An arginine sat midway along one helix of the target, beside a glutamate, with a phenylalanine one turn back and a glutamine one turn ahead. This mix of charged, aromatic and polar groups belonged to an HTH araC/xylS-type domain-containing protein from Bacteroidota, and the binder set against it was a nanobody. All structures and binding effects described here were computed, and none was measured.

Target sequence, possibly a single domain of the protein: MKPPKIQSNREKTLSVQQYILDNLEDPRLGGLRELSERFYITAKTLNRVFKKEFHHTIPQFIKERRLQQAYKLLSQEGKQVQEVAILIGYTTADSFSKAFKKKFGQLPGSLKRIP

Starting nanobody: QVQLQESGGGTVQPGGSLKLSCSAAPEIASRINIMGWFRQAPGQEREFVAGIYLDIGKTYYADSVKGRFTISRDNAMNAVYLQMNSVKAEDTAVYYCAATARLWFSESEDDYDYWGQGTQVTVSS

Computed backbone of the complex, before any changes:
């Protein structure tokens, strides 16, 4: 068995960012603890380095990227608001709609379909 | 070490058009989420012009340029463009490309991580 590659905390954190992006629509996408274990970096260090590199805590980053994906699904694919809320991990359409409006300045049901 | 590179500046007559381009170096392209344009006229503070979410294409404009300027992106080229139409003398400025890893749109220059060198646009009759 070959020894694992040695990665800097920054390299591990960039890998965490890519992993989050690749798994945004997976409701099983783990939180800080699971990511810390998966990428062999303490939660404290991961939080600090991730926020330095990306300006957001990991929960904020996931939330904001999921809202961006929701915008895409609503505007480009014509999916229903309730369907999109479920796909991006919200338990209720109301909580999704509130977060969406806060981020984009309009309710998810008001988006025009963009061809 | 050039991380953002602008091009397309020059002299244009009032009412004319000009297209600015900005490319992001591959080393930052995977980390940036928003790109935009700022400008600084002589004796003025640098001000926001236009911004775009790279992934989803949502755009934002300063009131002074709405309806005349259009920001767009080409993700395959890691680039953004500023199409400037119906230009006015007040549009004369150095135009700066900027980019950030932030996911929340901002008009504040302090919220942008990477900056180009700037390109001069001169509106002259």
């Amino acid at each position: 068995m070959k020894p694992p590659k040695i990665q800097s905390n920054r390299e591990k954190t960039l890998s965490v960012q890519q992993y989050i992006l690749d798994n945004l629509e997976d409701p099983r996408l783990g939180g800080l603890r699971e990511l810390s274990e998966r990428f062999y970096i303490t939660a404290k260090t991961l939080n600090r380095v991730f926020k330095k590199e990306f300006h957001h805590t990991i929960p904020q980053f996931i939330k904001e990227r999921r809202l961006q994906q929701a915008y895409k699904l609503l505007s480009q694919e014509g999916k229903q608001v309730q369907e999109v809320a479920i796909l991006i991990g919200y338990t209720t359409a109301d909580s999704f709609s509130k977060a969406f409006k806060k981020k984009f300045g309009q309710l998810p049901g008001s988006l025009k379909r963009i061809p | 070490q050039v991380q953002l590179q602008e091009s397309g500046g020059g002299t244009v007559q009032p009412g004319g058009s000009l297209k600015l381009s900005c490319s992001a170096a591959p080393e930052i392209a995977s980390r940036i989420n928003i790109m935009g344009w700022f400008r600084q006229a002589p004796g003025q503070e640098r001000e926001f012009v236009a911004g775009i979410y790279l992934d989803i294409g949502k755009t934002y404009y300063a009131d002074s340029v709405k309806g005349r300027f259009t920001i767009s992106r080409d993700n395959a080229m890691n680039a953004v463009y500023l199409q400037m139409n119906s230009v006015k003398a007040e549009d004369t400025a150095v135009y700066y490309c900027a980019a950030t890893a932030r996911l929340w749109f901002s008009e504040s220059e302090d919220d942008y991580d990477y900056w180009g060198q700037g390109t001069q646009v001169t509106v002259s009759s």

Residues are numbered sequentially along each chain, not by an antibody scheme. Each variant was made from the best design so far, called the template.

The first variant, K58Y+L103F, was a poorer predicted binder than the starting nanobody. It put aromatic rings into the binding loops CDR2 and CDR3. Neither design could be placed reliably on the target, so no contacts explained the difference.

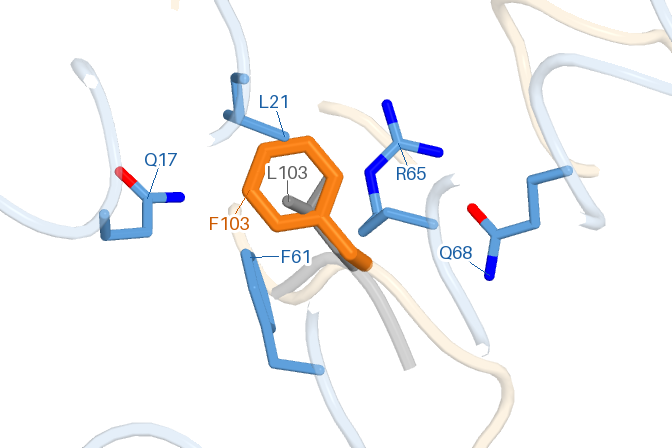
L103F, with the old binder laid onto the new pose, the old side chain in gray, the new one in orange and target Q17, L21, F61, R65 and Q68 in blue. Only one of the repeated predictions is pictured each time, with dashes for its possible hydrogen bonds; a bond that most other predictions lack is treated as absent in the text.

R102G+D113R was predicted to diminish binding. One CDR3 substitution traded arginine for flexible glycine and the other reversed a charge, but the nanobody's position remained uncertain.

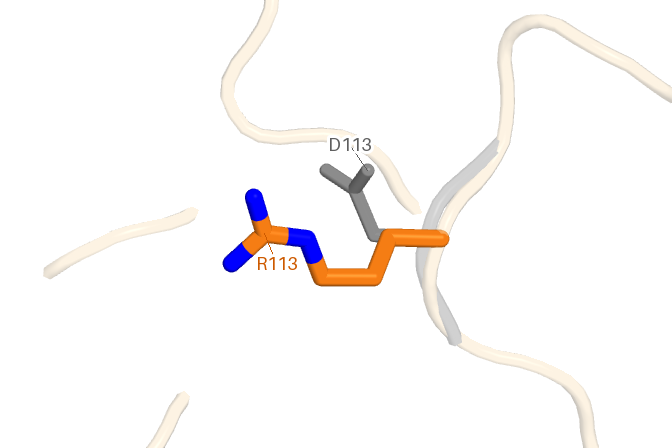
D113R, with the old binder laid onto the new pose and no target residue near enough to draw.

With N33K, predicted affinity decreased. A short, neutral amide in CDR1 became a long, positive side chain, again without a dependable pose to interpret.

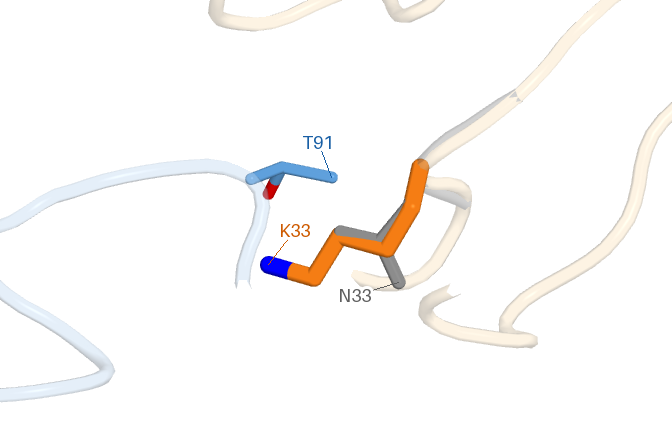
N33K near target T91, with the old binder superimposed on the new pose.

A101S+L103F was expected to reduce affinity. Adding a hydroxyl and an aromatic ring to CDR3 left the binding mode unresolved, and the two effects could not be separated.

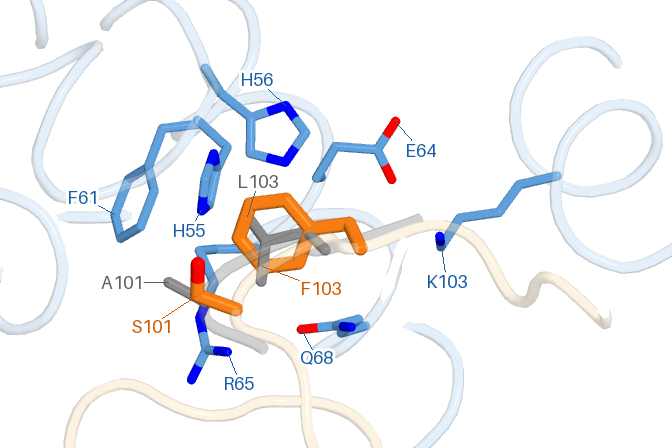
A101S+L103F among target H55, H56, F61, E64, R65, Q68 and K103.

Predicted binding was weaker with Y60W. This CDR2 substitution enlarged an aromatic side chain and removed its hydroxyl, but yielded no trustworthy contacts.

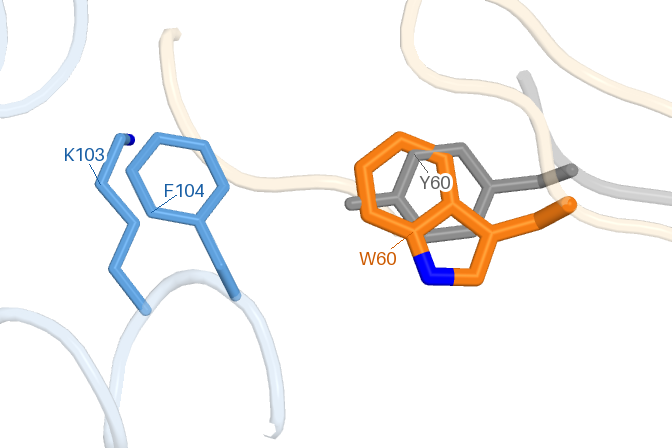
Y60W beside target K103 and F104.

Y53E+R102L made a poorer predicted binder. An acid entered CDR2 and a base left CDR3, and the more negative nanobody still had no settled place on the target.

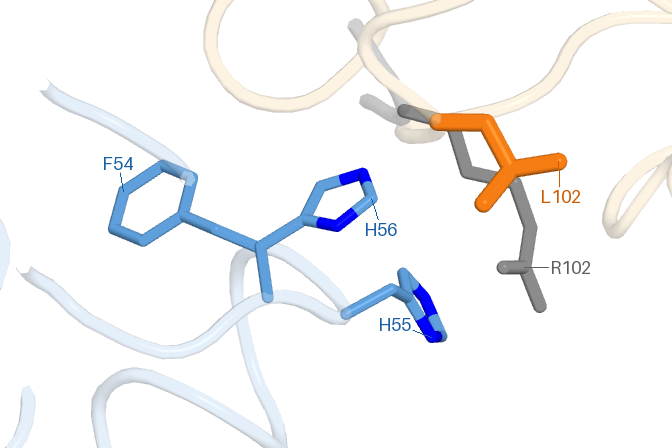
R102L with target F54, H55 and H56.

T100Y lowered predicted affinity. It replaced a small, branched CDR3 residue with a bulky ring, and the pose was too uncertain to suggest a cause. The starting nanobody remained the template.

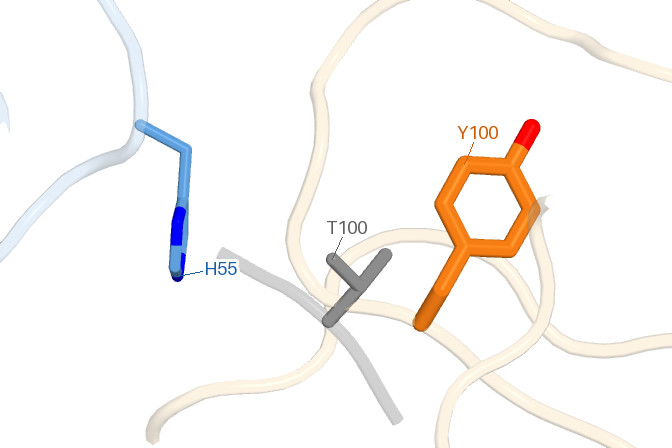
T100Y next to target H55.

W104H was predicted to boost binding greatly. The nanobody now adopted a well-defined pose, with its CDR3 residue H104 resting against target E64. Histidine is smaller and more polar than tryptophan and may have suited this charged surface better, although the tryptophan had no reliable contacts for comparison. This variant became the template.

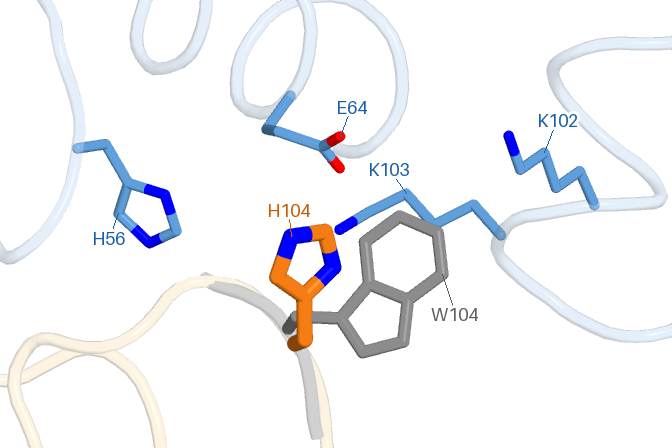
W104H with target H56, E64, K102 and K103.

With R31K+Y53R, predicted binding was far weaker. In the template, binder R31 in CDR1 formed a salt bridge with target E53, despite lying near the like charge of target R10. Binder Y53 in CDR2 lay against target Q68 and F104. The variant kept the charge at 31 but exchanged the ring at 53 for a flexible cation, and the defined pose disappeared. Either substitution could have contributed.

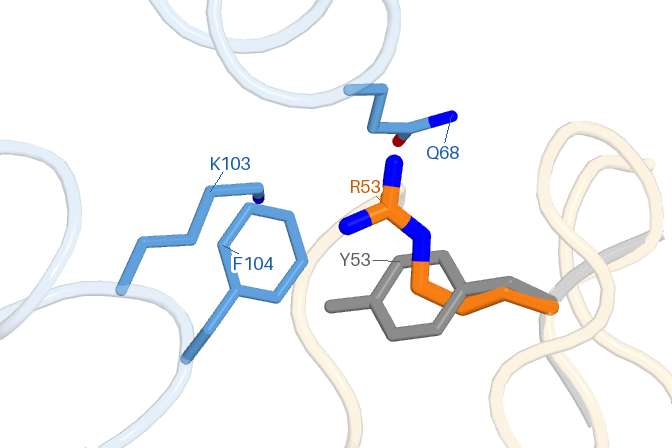
Y53R near target Q68, K103 and F104, with the variant laid onto the earlier design's pose.

K58P was expected to reduce affinity. Binder K58 had leaned on target Y71 and F104 while hydrogen bonding to target Q106. Proline kept both aromatic contacts but, having no donor group, lost the bond.

Elsewhere, binder Y53 and I56 gained contacts with target K103 and K72, respectively, and binder L103 gained a backbone hydrogen bond to target Q68. These apparently did not offset the losses, which also included the bond from binder N33 to target Q68 and the contact between binder D113 and target H55.

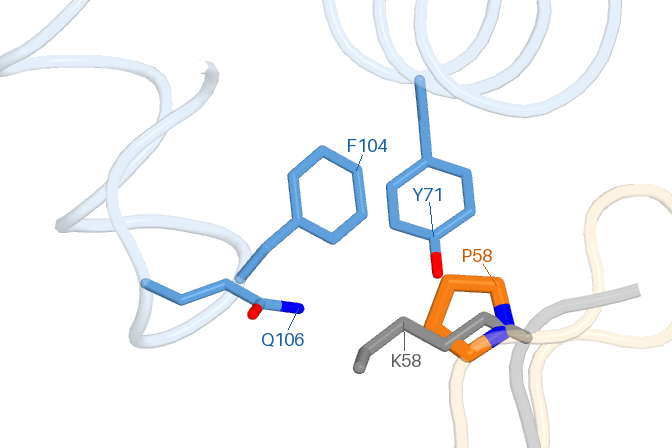
K58P beside target Y71, F104 and Q106.

Predicted affinity decreased sharply with R31N. The salt bridge to target E53 vanished, and the shorter, neutral asparagine only grazed target F54. Binder N33 also lost its hydrogen bond to target Q68, though binder H104 gained one to target E64. The arginine's ion pair seems to have been worth more than any relief from repulsion by target R10.

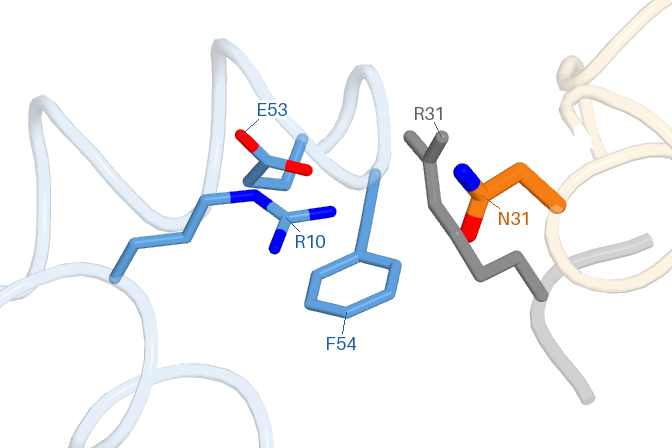
R31N with target R10, E53 and F54.

N33T was a much poorer predicted binder. Where asparagine had hydrogen bonded to target Q68, threonine merely brushed target R65. Threonine is polar too, but its hydroxyl sits closer to the backbone and probably could not span the same gap.

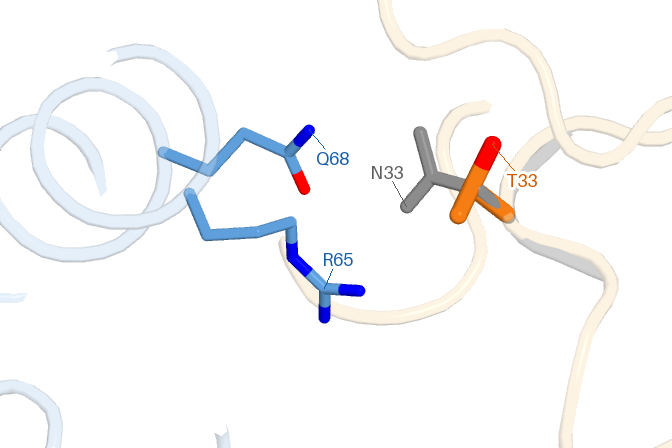
N33T near target R65 and Q68.

Y53L was predicted to diminish binding severely. Without the tyrosine against target Q68 and F104, the nanobody could no longer be placed with confidence. Leucine offers hydrophobic bulk but no flat face or hydroxyl, which suggests that hydrophobicity alone was not enough here.

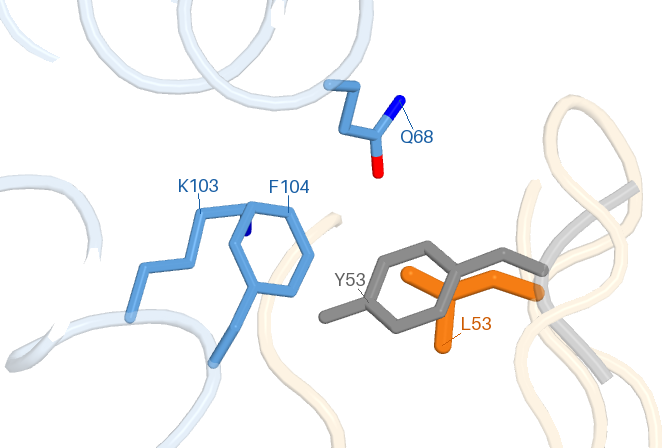
Y53L with target Q68, K103 and F104.

For L103H, predicted binding was much weaker. Binder L103 had nestled among target H56, F61, E64 and R65, with backbone hydrogen bonds to target H56 and K103. With histidine there, the pose became uncertain. The target's rings and the carbon stems of its charged side chains plausibly formed a niche better suited to leucine than to a polar ring.

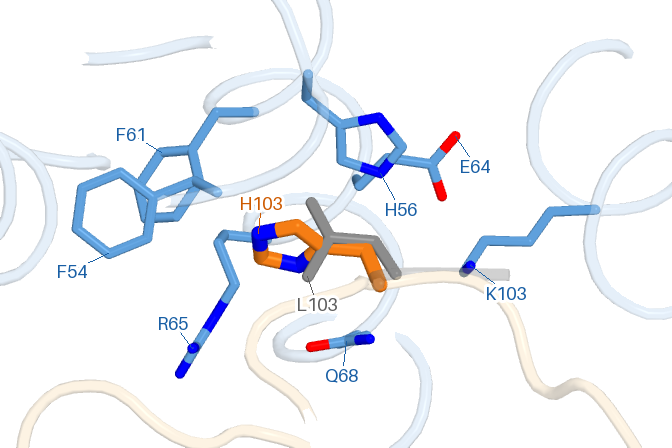
L103H among target F54, H56, F61, E64, R65, Q68 and K103.

K58F+L103N brought a large decrease in predicted affinity, and no reliable pose remained. Phenylalanine could not supply the lysine's hydrogen bond to target Q106, while asparagine put a polar amide where leucine had met target F61. Both were plausible costs, but their shares were unknown. The template still carried W104H alone.

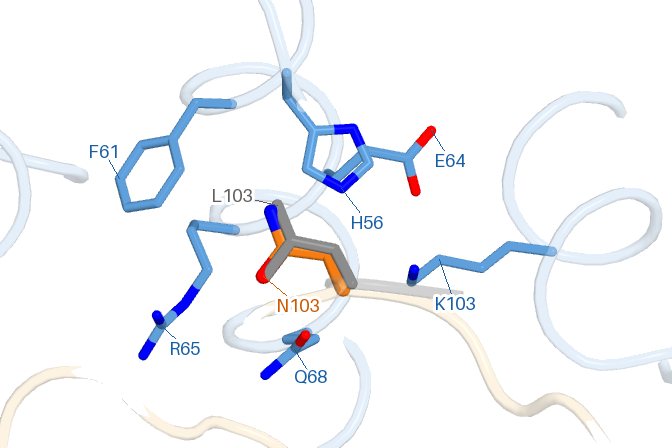
L103N near target H56, F61, E64 and R65, with the variant superimposed on the earlier design's pose.

A29T+N33D was expected to enhance affinity greatly. In CDR1, neither alanine nor threonine at 29 touched the target consistently. Binder D33 kept the hydrogen bond to target Q68 and added packing and a salt bridge with target R65. In CDR2, binder D55 gained its own salt bridge to that arginine and a hydrogen bond to that glutamine, while binder I56 settled against target K72.

Aspartate has nearly the shape of asparagine, so it could preserve the fit while complementing the arginine's charge. That made N33D a plausible explanation, but neither substitution was tested alone. Both were carried into the template.

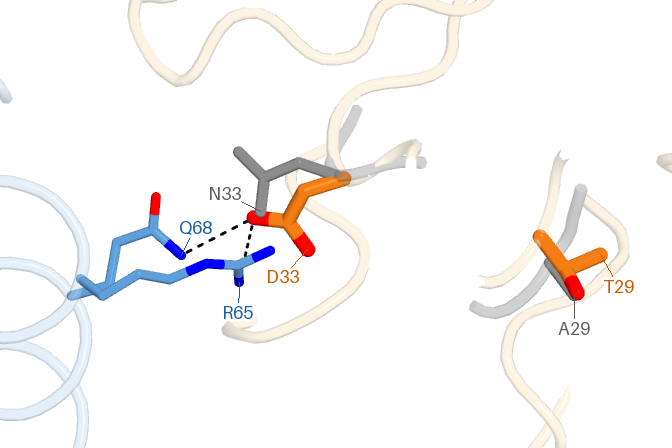
A29T+N33D with target R65 and Q68.

Y53R, made on this template, was a far poorer predicted binder. The tyrosine had still been lying against target Q68 and F104, and replacing it left the pose unresolved. Together with Y53L, this pointed to a need for tyrosine's shape or aromatic character, which neither an aliphatic nor a positive side chain supplied.

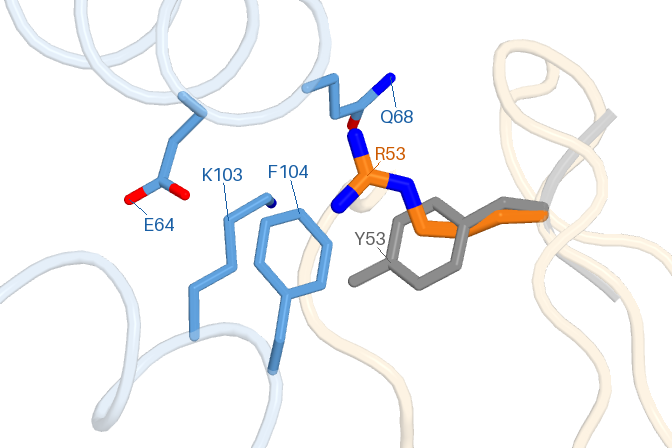
Y53R near target E64, Q68, K103 and F104, with the variant laid onto the earlier design's pose.

The best design overall was A29T+N33D+W104H, a far better predicted binder than the start, with a confidently modelled interface.

Final sequence: QVQLQESGGGTVQPGGSLKLSCSAAPEITSRIDIMGWFRQAPGQEREFVAGIYLDIGKTYYADSVKGRFTISRDNAMNAVYLQMNSVKAEDTAVYYCAATARLHFSESEDDYDYWGQGTQVTVSS

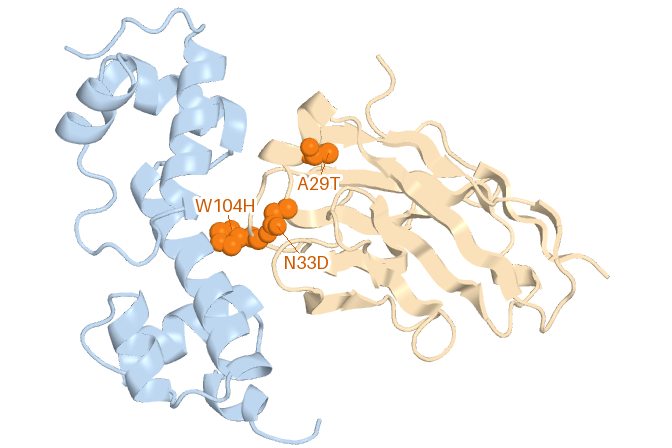
The whole final complex, with the target in pale blue, the binder in pale orange and the side chains that differ from the start as orange spheres.

Against this target, the predictions favored an interface shared among all three loops. Its polar center paired two short acids, binder D33 and D55, with target R65 and Q68, and D55 also reached target K72. Binder R31 supplied a long, positive side chain that bridged to target E53 and lay along target L14 and F54.

In CDR2, the predictions favored covering target F104 and its neighbors with tyrosine at 53, isoleucine at 56 (never varied) and lysine at 58, which could both pack and donate a hydrogen bond. In CDR3, they preferred leucine at 103 for the niche around target F61, and histidine over tryptophan at 104, where it hydrogen bonded to target E64 in the final model.

The binder changes to avoid, by these predictions, were a short neutral residue at 31, threonine or lysine at 33, loss of the ring at 53, proline at 58 and a polar side chain at 103.